Our target is a LACTB2 winged helix domain-containing protein from Rhodobacterales, possibly just one domain of it, and our binder is a nanobody of 119 residues. Every structure and outcome we discuss is a model's prediction, and none comes from an experiment.

Here is the target: MQEKSIINALLHVRAQIIRDRLDGLDHVNALLVARGVVPEAQHVPRKLAQRRDTARLALDALRSGPKRSSEVAAHAMAAAGLSEQKAKAIMYQALYNLHRRGLVAQDGKVWRLSSDKVAA

And here is the starting design: EVQLLESGGGLVQPGGSLRLSCAASGRTDGIVLMAWFRQAPGKERELVSEIGYDGRTNYADSVKGRFTISRDNSKNTLYLQMNSLKPEDTAVYYCNAYGFDDDRLNEYWGQGTLVTVSS

We number sequentially along each chain, without an antibody numbering scheme.

Let's see how the nanobody sits. Its CDR1 lies against a target helix, with V32 touching the target's Y92, Q93 and Y96, and L33 resting on Y96. In CDR2, the binder's E50 and D54 form salt bridges with the target's R100 and R51, respectively, while its Y53 rests on the target's A89.

In CDR3, the binder's Y98, F100 and L105 meet a largely aromatic patch made of the target's Y92, L95, Y96 and W111. Between F100 and L105, the binder's D102, D103 and R104 face a polar region around the target's R68, S69, S70 and K109.

## Trial 1: positions 50, 51 and 100

Following E50I+I51V+F100V, predicted binding to the target is greatly reduced. The variant has no reliable pose, so we reason from the old contacts. Isoleucine cannot keep E50's salt bridge to the target's R100, and valine is much smaller than the F100 ring, which lies against the target's S69, Y92, L95 and W111. The binder's I51 makes no steady contact. Either loss could matter, and we stay with the starting design.

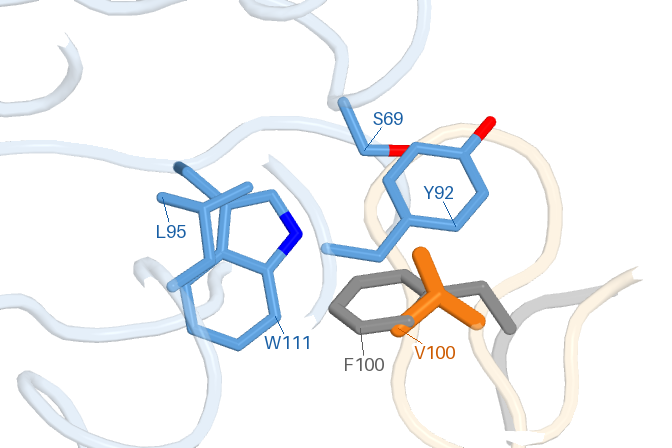
F100V, laid onto the earlier pose, by target S69, Y92, L95 and W111, with the old side chain gray, the new one orange and target residues blue. The close-ups each come from a single predicted structure, whose polar contacts are dashed; the text counts only contacts that most of the models share.

## Trial 2: positions 98, 103 and 104

There is reason to expect that Y98P+D103M+R104S makes binding much weaker. The model cannot place this variant with confidence. Proline removes a ring from the target's Y96, and serine shortens a side chain lying along the target's G108 and K109. Methionine gives up D103's salt bridge to the target's R68 and its hydrogen bonds to S69 and S70. We cannot divide the blame among them.

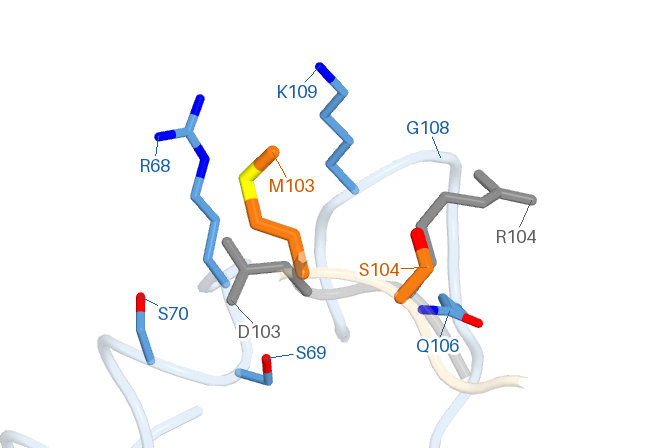
D103M and R104S beside target R68, S69, S70, G108 and K109.

## Trial 3: position 105

Introduced into the best design so far, L105N produces a large predicted loss in binding. No dependable pose remains, and this time a single substitution is responsible. Leucine sits against the target's Y96 and W111, with its backbone hydrogen-bonded to the target's Q106. Asparagine is similar in size but polar, so we infer that these rings favor a nonpolar neighbor.

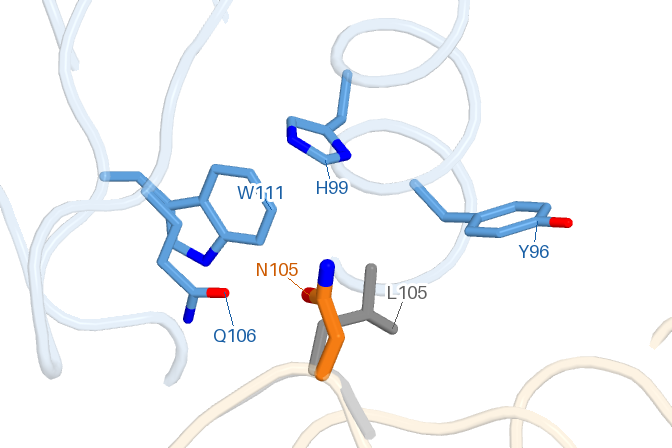
L105N among target Y96, H99, Q106 and W111.

## Trial 4: positions 32 and 103

For the V32L+D103F variant, the computed strength of binding shrinks sharply. Its placement is uncertain. Leucine adds bulk where valine already meets the target's Y92, Q93 and Y96. Phenylalanine puts an uncharged ring where aspartate pairs with the target's R68 and accepts hydrogen bonds. That second mismatch looks the more severe, though it is not tested alone.

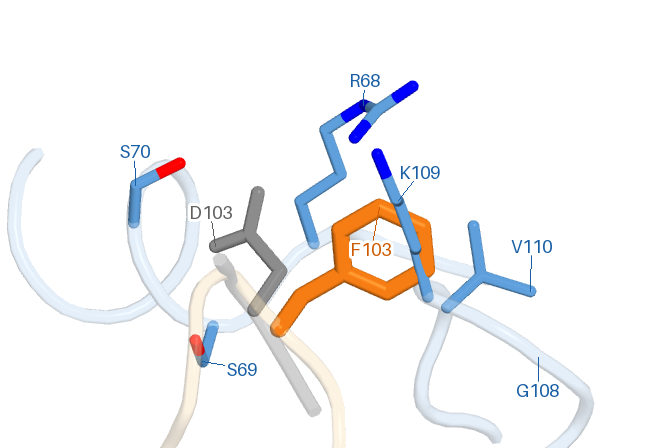
D103F, laid onto the earlier pose, near target R68, S69, S70 and K109.

## Trial 5: position 102

Predicted affinity following D102W, with the best design so far as reference, decreases steeply. The model finds no convincing pose. The binder's D102 forms a salt bridge with the target's K109, and tryptophan both removes the charge and adds a large ring. A small acid probably suits this basic region, but we cannot separate charge from size.

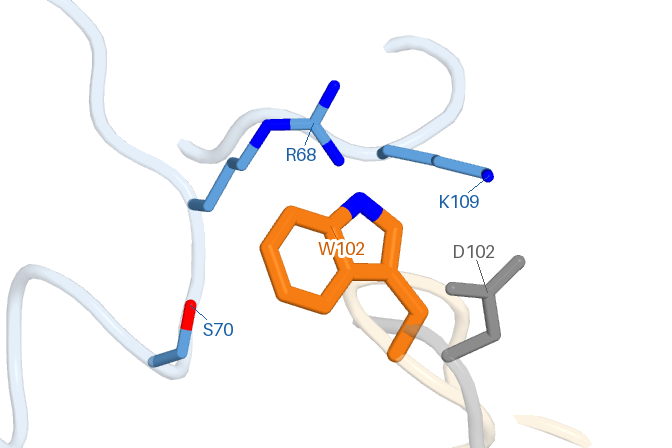
D102W, laid onto the earlier pose, near target R68, S70 and K109.

## Trial 6: positions 53, 56 and 98

As a result of Y53F+R56K+Y98H, affinity toward the target is predicted to rise. F53 keeps the contact with the target's A89 and the backbone hydrogen bond to Q93, so the tyrosine hydroxyl seems dispensable. K56, like the arginine before it, lies against the target's R51 despite their like charges.

H98 still rests on the target's Y96 and now hydrogen-bonds to it as well, while the backbone of the binder's D103 gains a bond to the target's Q106. Histidine's compact, polar ring may suit its tyrosine neighbor, but no substitution earns the credit alone. We carry all three forward.

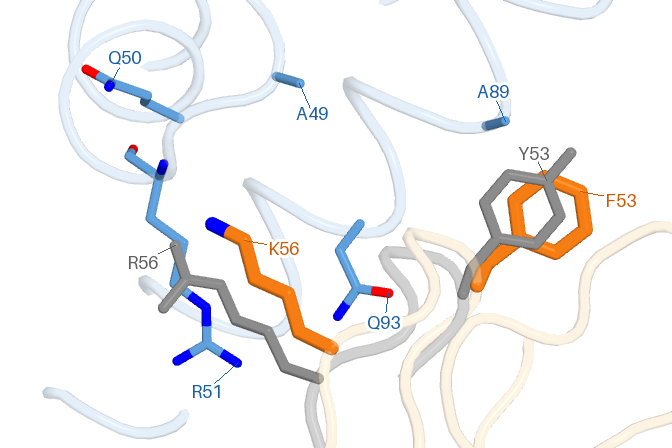
Y53F and R56K with target R51, A89 and Q93.

## Trial 7: position 105

Following L105R, modelled binding is greatly reduced. The variant cannot be placed reliably. In the best design so far, L105 nestles among the target's Y96, H99 and W111. Arginine brings length and charge to that spot, and as with asparagine, the likely trouble is a polar group where a compact hydrocarbon fits.

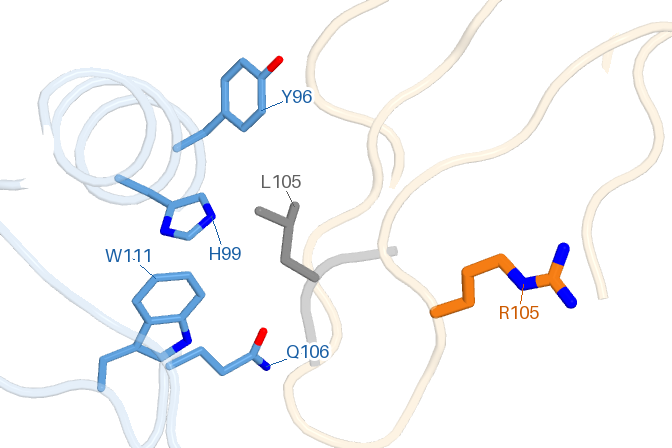
L105R, laid onto the earlier pose, among target Y96, H99, Q106 and W111.

## Trial 8: positions 54, 102 and 105

We can expect D54G+D102L+L105P to make binding much weaker. No trustworthy pose emerges. Glycine removes the side chain touching the target's Q93, and leucine cannot form D102's salt bridge with the target's K109. Proline constrains the backbone and lacks an amide hydrogen, which could disturb the bond from position 105 to the target's Q106. Any of these could contribute.

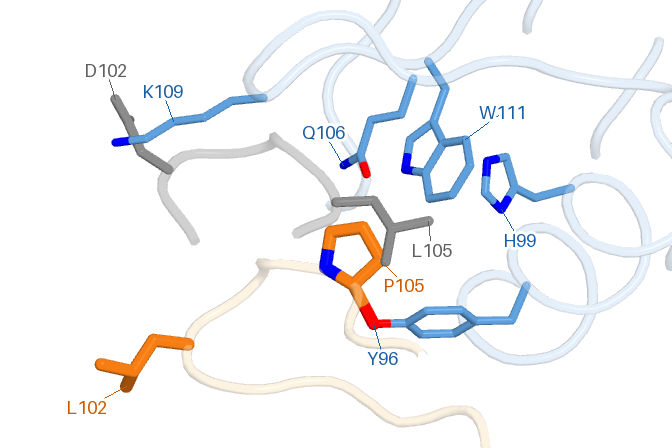
L105P and D102L with target Y96, Q106, K109 and W111.

## Trial 9: positions 32 and 105

Introduced into the best design so far, V32F+L105I produces a large computed loss in binding. Here we do have a pose to inspect. F32 touches the same target residues as valine, Y92, Q93 and Y96. I105 keeps the target's Y96 and W111 but loses H99 and the backbone bond to Q106.

Farther away, the binder's E50 loses its salt bridge to the target's R100, and K56 leaves the target's R51. New contacts from the binder's D103 and R104 apparently do not compensate. Perhaps the larger ring or the altered branching shifts the whole nanobody.

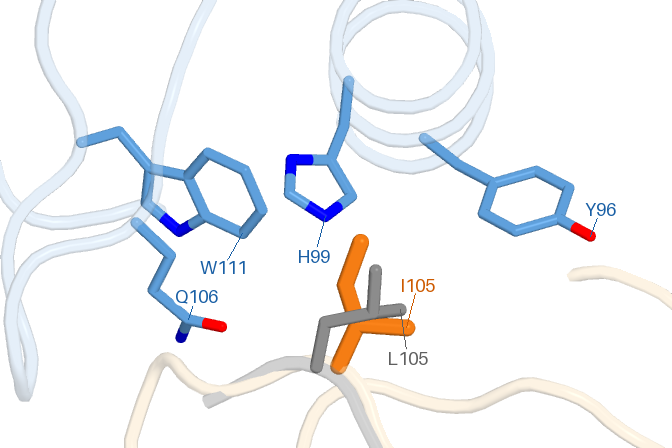
L105I among target Y96, H99, Q106 and W111.

## Trial 10: positions 54, 104 and 105

For the D54T+R104A+L105P variant, predicted binding strength shrinks dramatically. We get no dependable pose. Threonine removes an acid beside the target's Q93, and alanine withdraws most of the side chain lying on the target's G108 and K109. Proline at 105 is a suspect, as in trial 8, but both trials also change position 54.

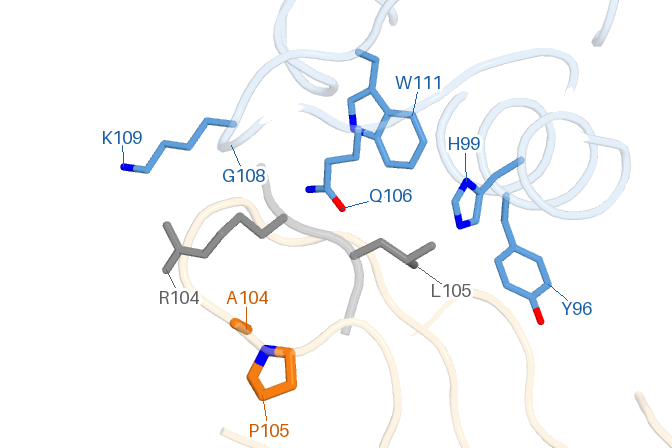
L105P and R104A, laid onto the earlier pose, with target Y96, Q106, G108, K109 and W111.

## Trial 11: position 33

Computed affinity following L33N, relative to the best design so far, increases. Leucine simply rests on the target's Y96, whereas asparagine keeps that contact and adds a hydrogen bond to it. The backbone of the binder's D103 also switches partners, from the target's Q106 to W111.

Notice that this same exchange is costly at position 105. We infer that position 33 meets a part of the helix where an amide can find a polar partner. N33 joins the best design so far.

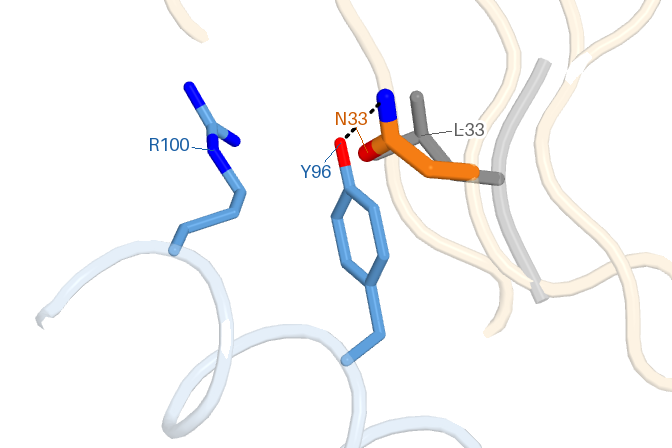
L33N beside target Y96 and R100.

## Trial 12: positions 98, 100 and 103

As a result of H98F+F100A+D103E, much of the predicted affinity is lost. The pose is unresolved. Phenylalanine at 98 offers the target's Y96 no polar group, and alanine at 100 removes the ring from the target's Y92, L95 and W111. Glutamate keeps the charge at 103, but its extra length may misalign it with the target's R68, S69 and S70. We cannot tell whether it would be tolerated alone.

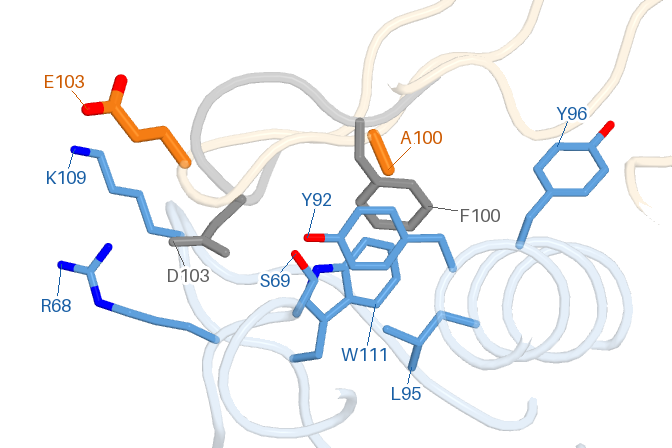
D103E and F100A, laid onto the earlier pose, with target R68, S69, Y92, L95 and W111.

## Trial 13: positions 53, 100 and 103

Following F53L+F100Y+D103L, binding is predicted to be far weaker. The model settles on no clear placement. Leucine at 53 takes a ring away from the target's A89, and tyrosine brings a hydroxyl to the mostly nonpolar patch around the binder's F100. Leucine at 103 resembles aspartate in shape but cannot make its polar contacts with the target's R68, S69 and S70. These effects remain entangled.

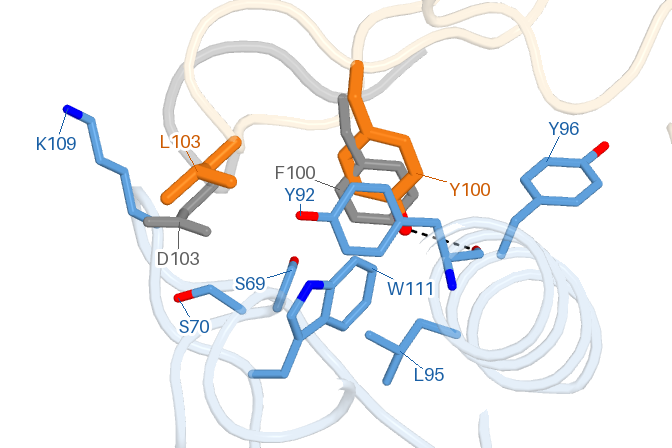
D103L and F100Y with target S69, S70, Y92, L95 and W111.

## Trial 14: position 105

There is reason to expect that L105V leaves binding about as strong as before. Valine no longer reaches the target's H99, but keeps Y96, W111 and the backbone bond to Q106. Meanwhile the binder's N33 moves its hydrogen bond from the target's Y96 to Q93, and the binder's H98 bonds to Y96.

A smaller nonpolar side chain thus seems sufficient, and the H99 contact looks optional. Since valine branches like isoleucine, branching alone is unlikely to explain trial 9. With no clear gain, we keep leucine.

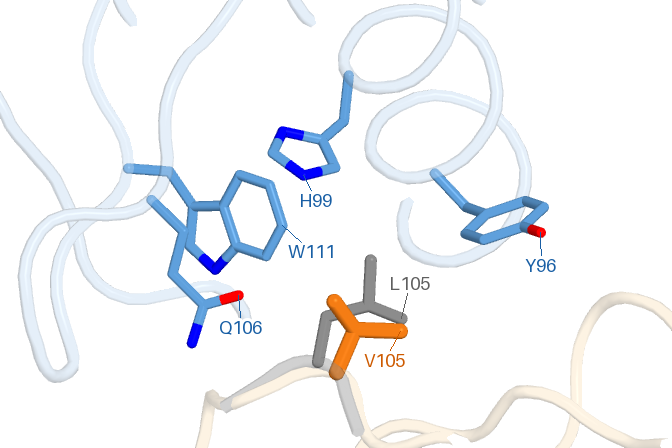
L105V among target Y96, H99, Q106 and W111.

## Trial 15: positions 33, 53 and 100

Introduced into the best design so far, N33G+F53L+F100I produces a large loss in modelled binding. G33 gives up the target's Y96 and only grazes Q93. L53 stays on the target's A89 but loses the backbone bond to Q93. I100 touches the target's S69 and Y92 without reaching L95 or W111.

The binder's V32 also loses the target's Q93 and Y96, and E50 loses its salt bridge. New contacts appear from the binder's F37, N96 and H98, so the smaller side chains may let the interface resettle into a poorer fit.

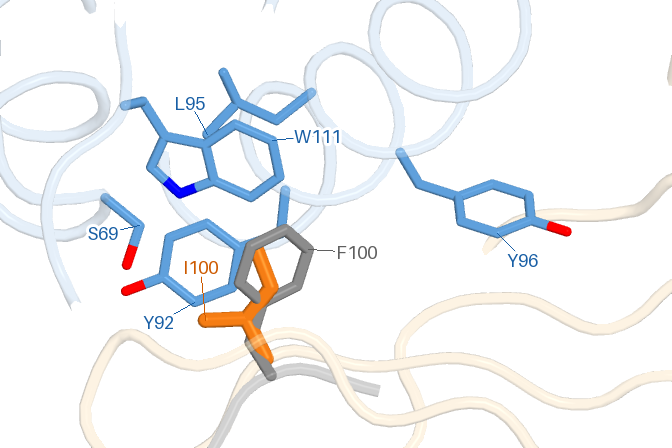
F100I with target S69, Y92, L95, Y96 and W111.

## Trial 16: positions 32, 103 and 105

For the V32S+D103Q+L105F variant, the expected strength of binding falls sharply. There is no reliable pose. Serine offers less nonpolar surface to the target's Y92 and Y96, glutamine cannot form a salt bridge with the target's R68, and phenylalanine may crowd the target's Y96 and W111. Each is a plausible cause.

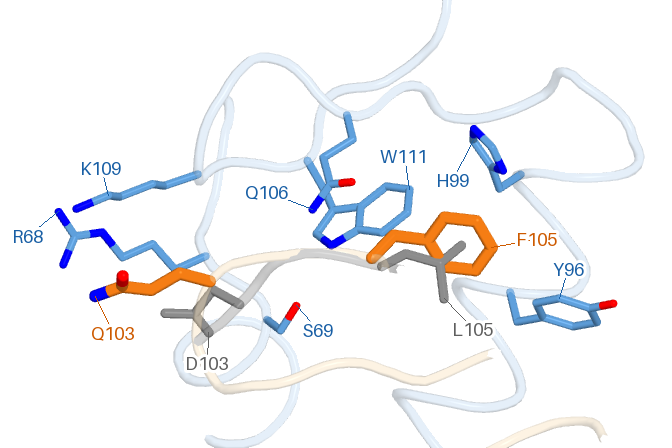
D103Q and L105F with target R68, S69, Y96 and W111.

## Trial 17: positions 52 and 104

Predicted affinity following G52A+R104V, measured against the best design so far, increases. A52, like the glycine, only brushes the target's R51 and Q93. V104 stays against the target's K109 but lets go of G108. The binder's N33 shifts its hydrogen bond to the target's Q93, and H98 bonds to the target's Y96.

Those same shifts bring no gain in trial 14, so the contacts do not really explain this result. Removing a positive charge beside the target's K109 may help, or alanine may steady CDR2. We keep both substitutions.

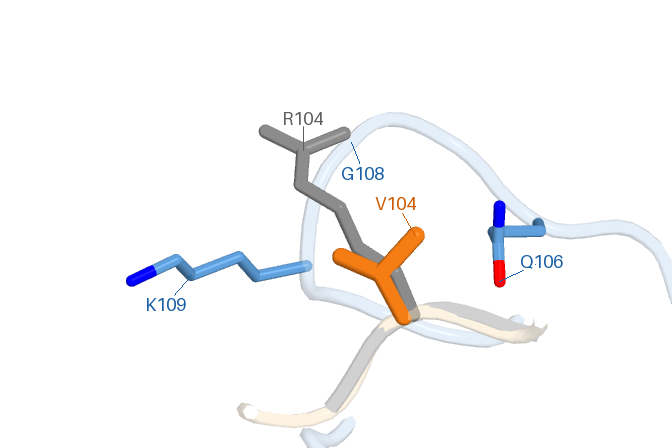
R104V beside target Q106, G108 and K109.

## The final design

The best design overall carries L33N+G52A+Y53F+R56K+Y98H+R104V. It is predicted to bind far better than the starting design, and its interface is modelled with confidence.

Here is its sequence: EVQLLESGGGLVQPGGSLRLSCAASGRTDGIVNMAWFRQAPGKERELVSEIAFDGKTNYADSVKGRFTISRDNSKNTLYLQMNSLKPEDTAVYYCNAHGFDDDVLNEYWGQGTLVTVSS

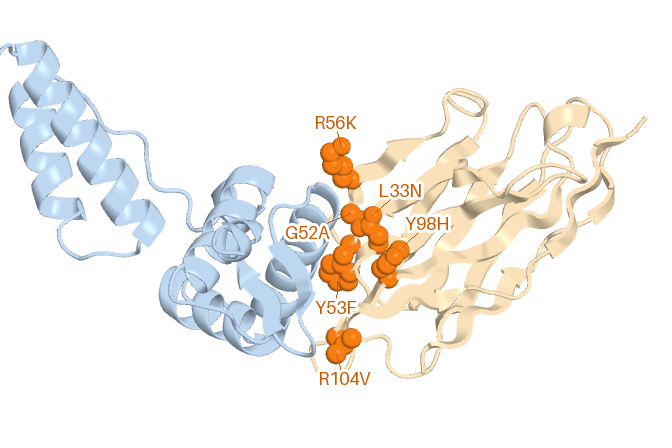
The whole final complex, with the target pale blue, the binder pale orange and the side chains that differ from the start as orange spheres.

So what does this target want? On its aromatic patch, the predictions favor a compact nonpolar side chain at binder position 105, leucine or valine, against the target's Y96 and W111. They also favor keeping the binder's F100 and V32, although these are only ever changed alongside other residues. Beside that patch, they favor polar partners for the target's Q93 and Y96: asparagine at 33 and, less certainly, histidine at 98.

Around the edges, the predictions favor acids facing the target's basic residues: the binder's E50 with R100, D54 with R51, D102 with K109, and D103 with R68. D103 also hydrogen-bonds to the target's S69 and S70, and every variant replacing it fares much worse, though none isolates it. Binder positions 52, 53, 56 and 104 leave some room for change.

The clearest things to avoid are asparagine or arginine at 105 and tryptophan at 102. With less certainty, the predictions also argue against proline at 105, shrinking the side chain at 100, and giving up the acids that pair with this positively charged surface.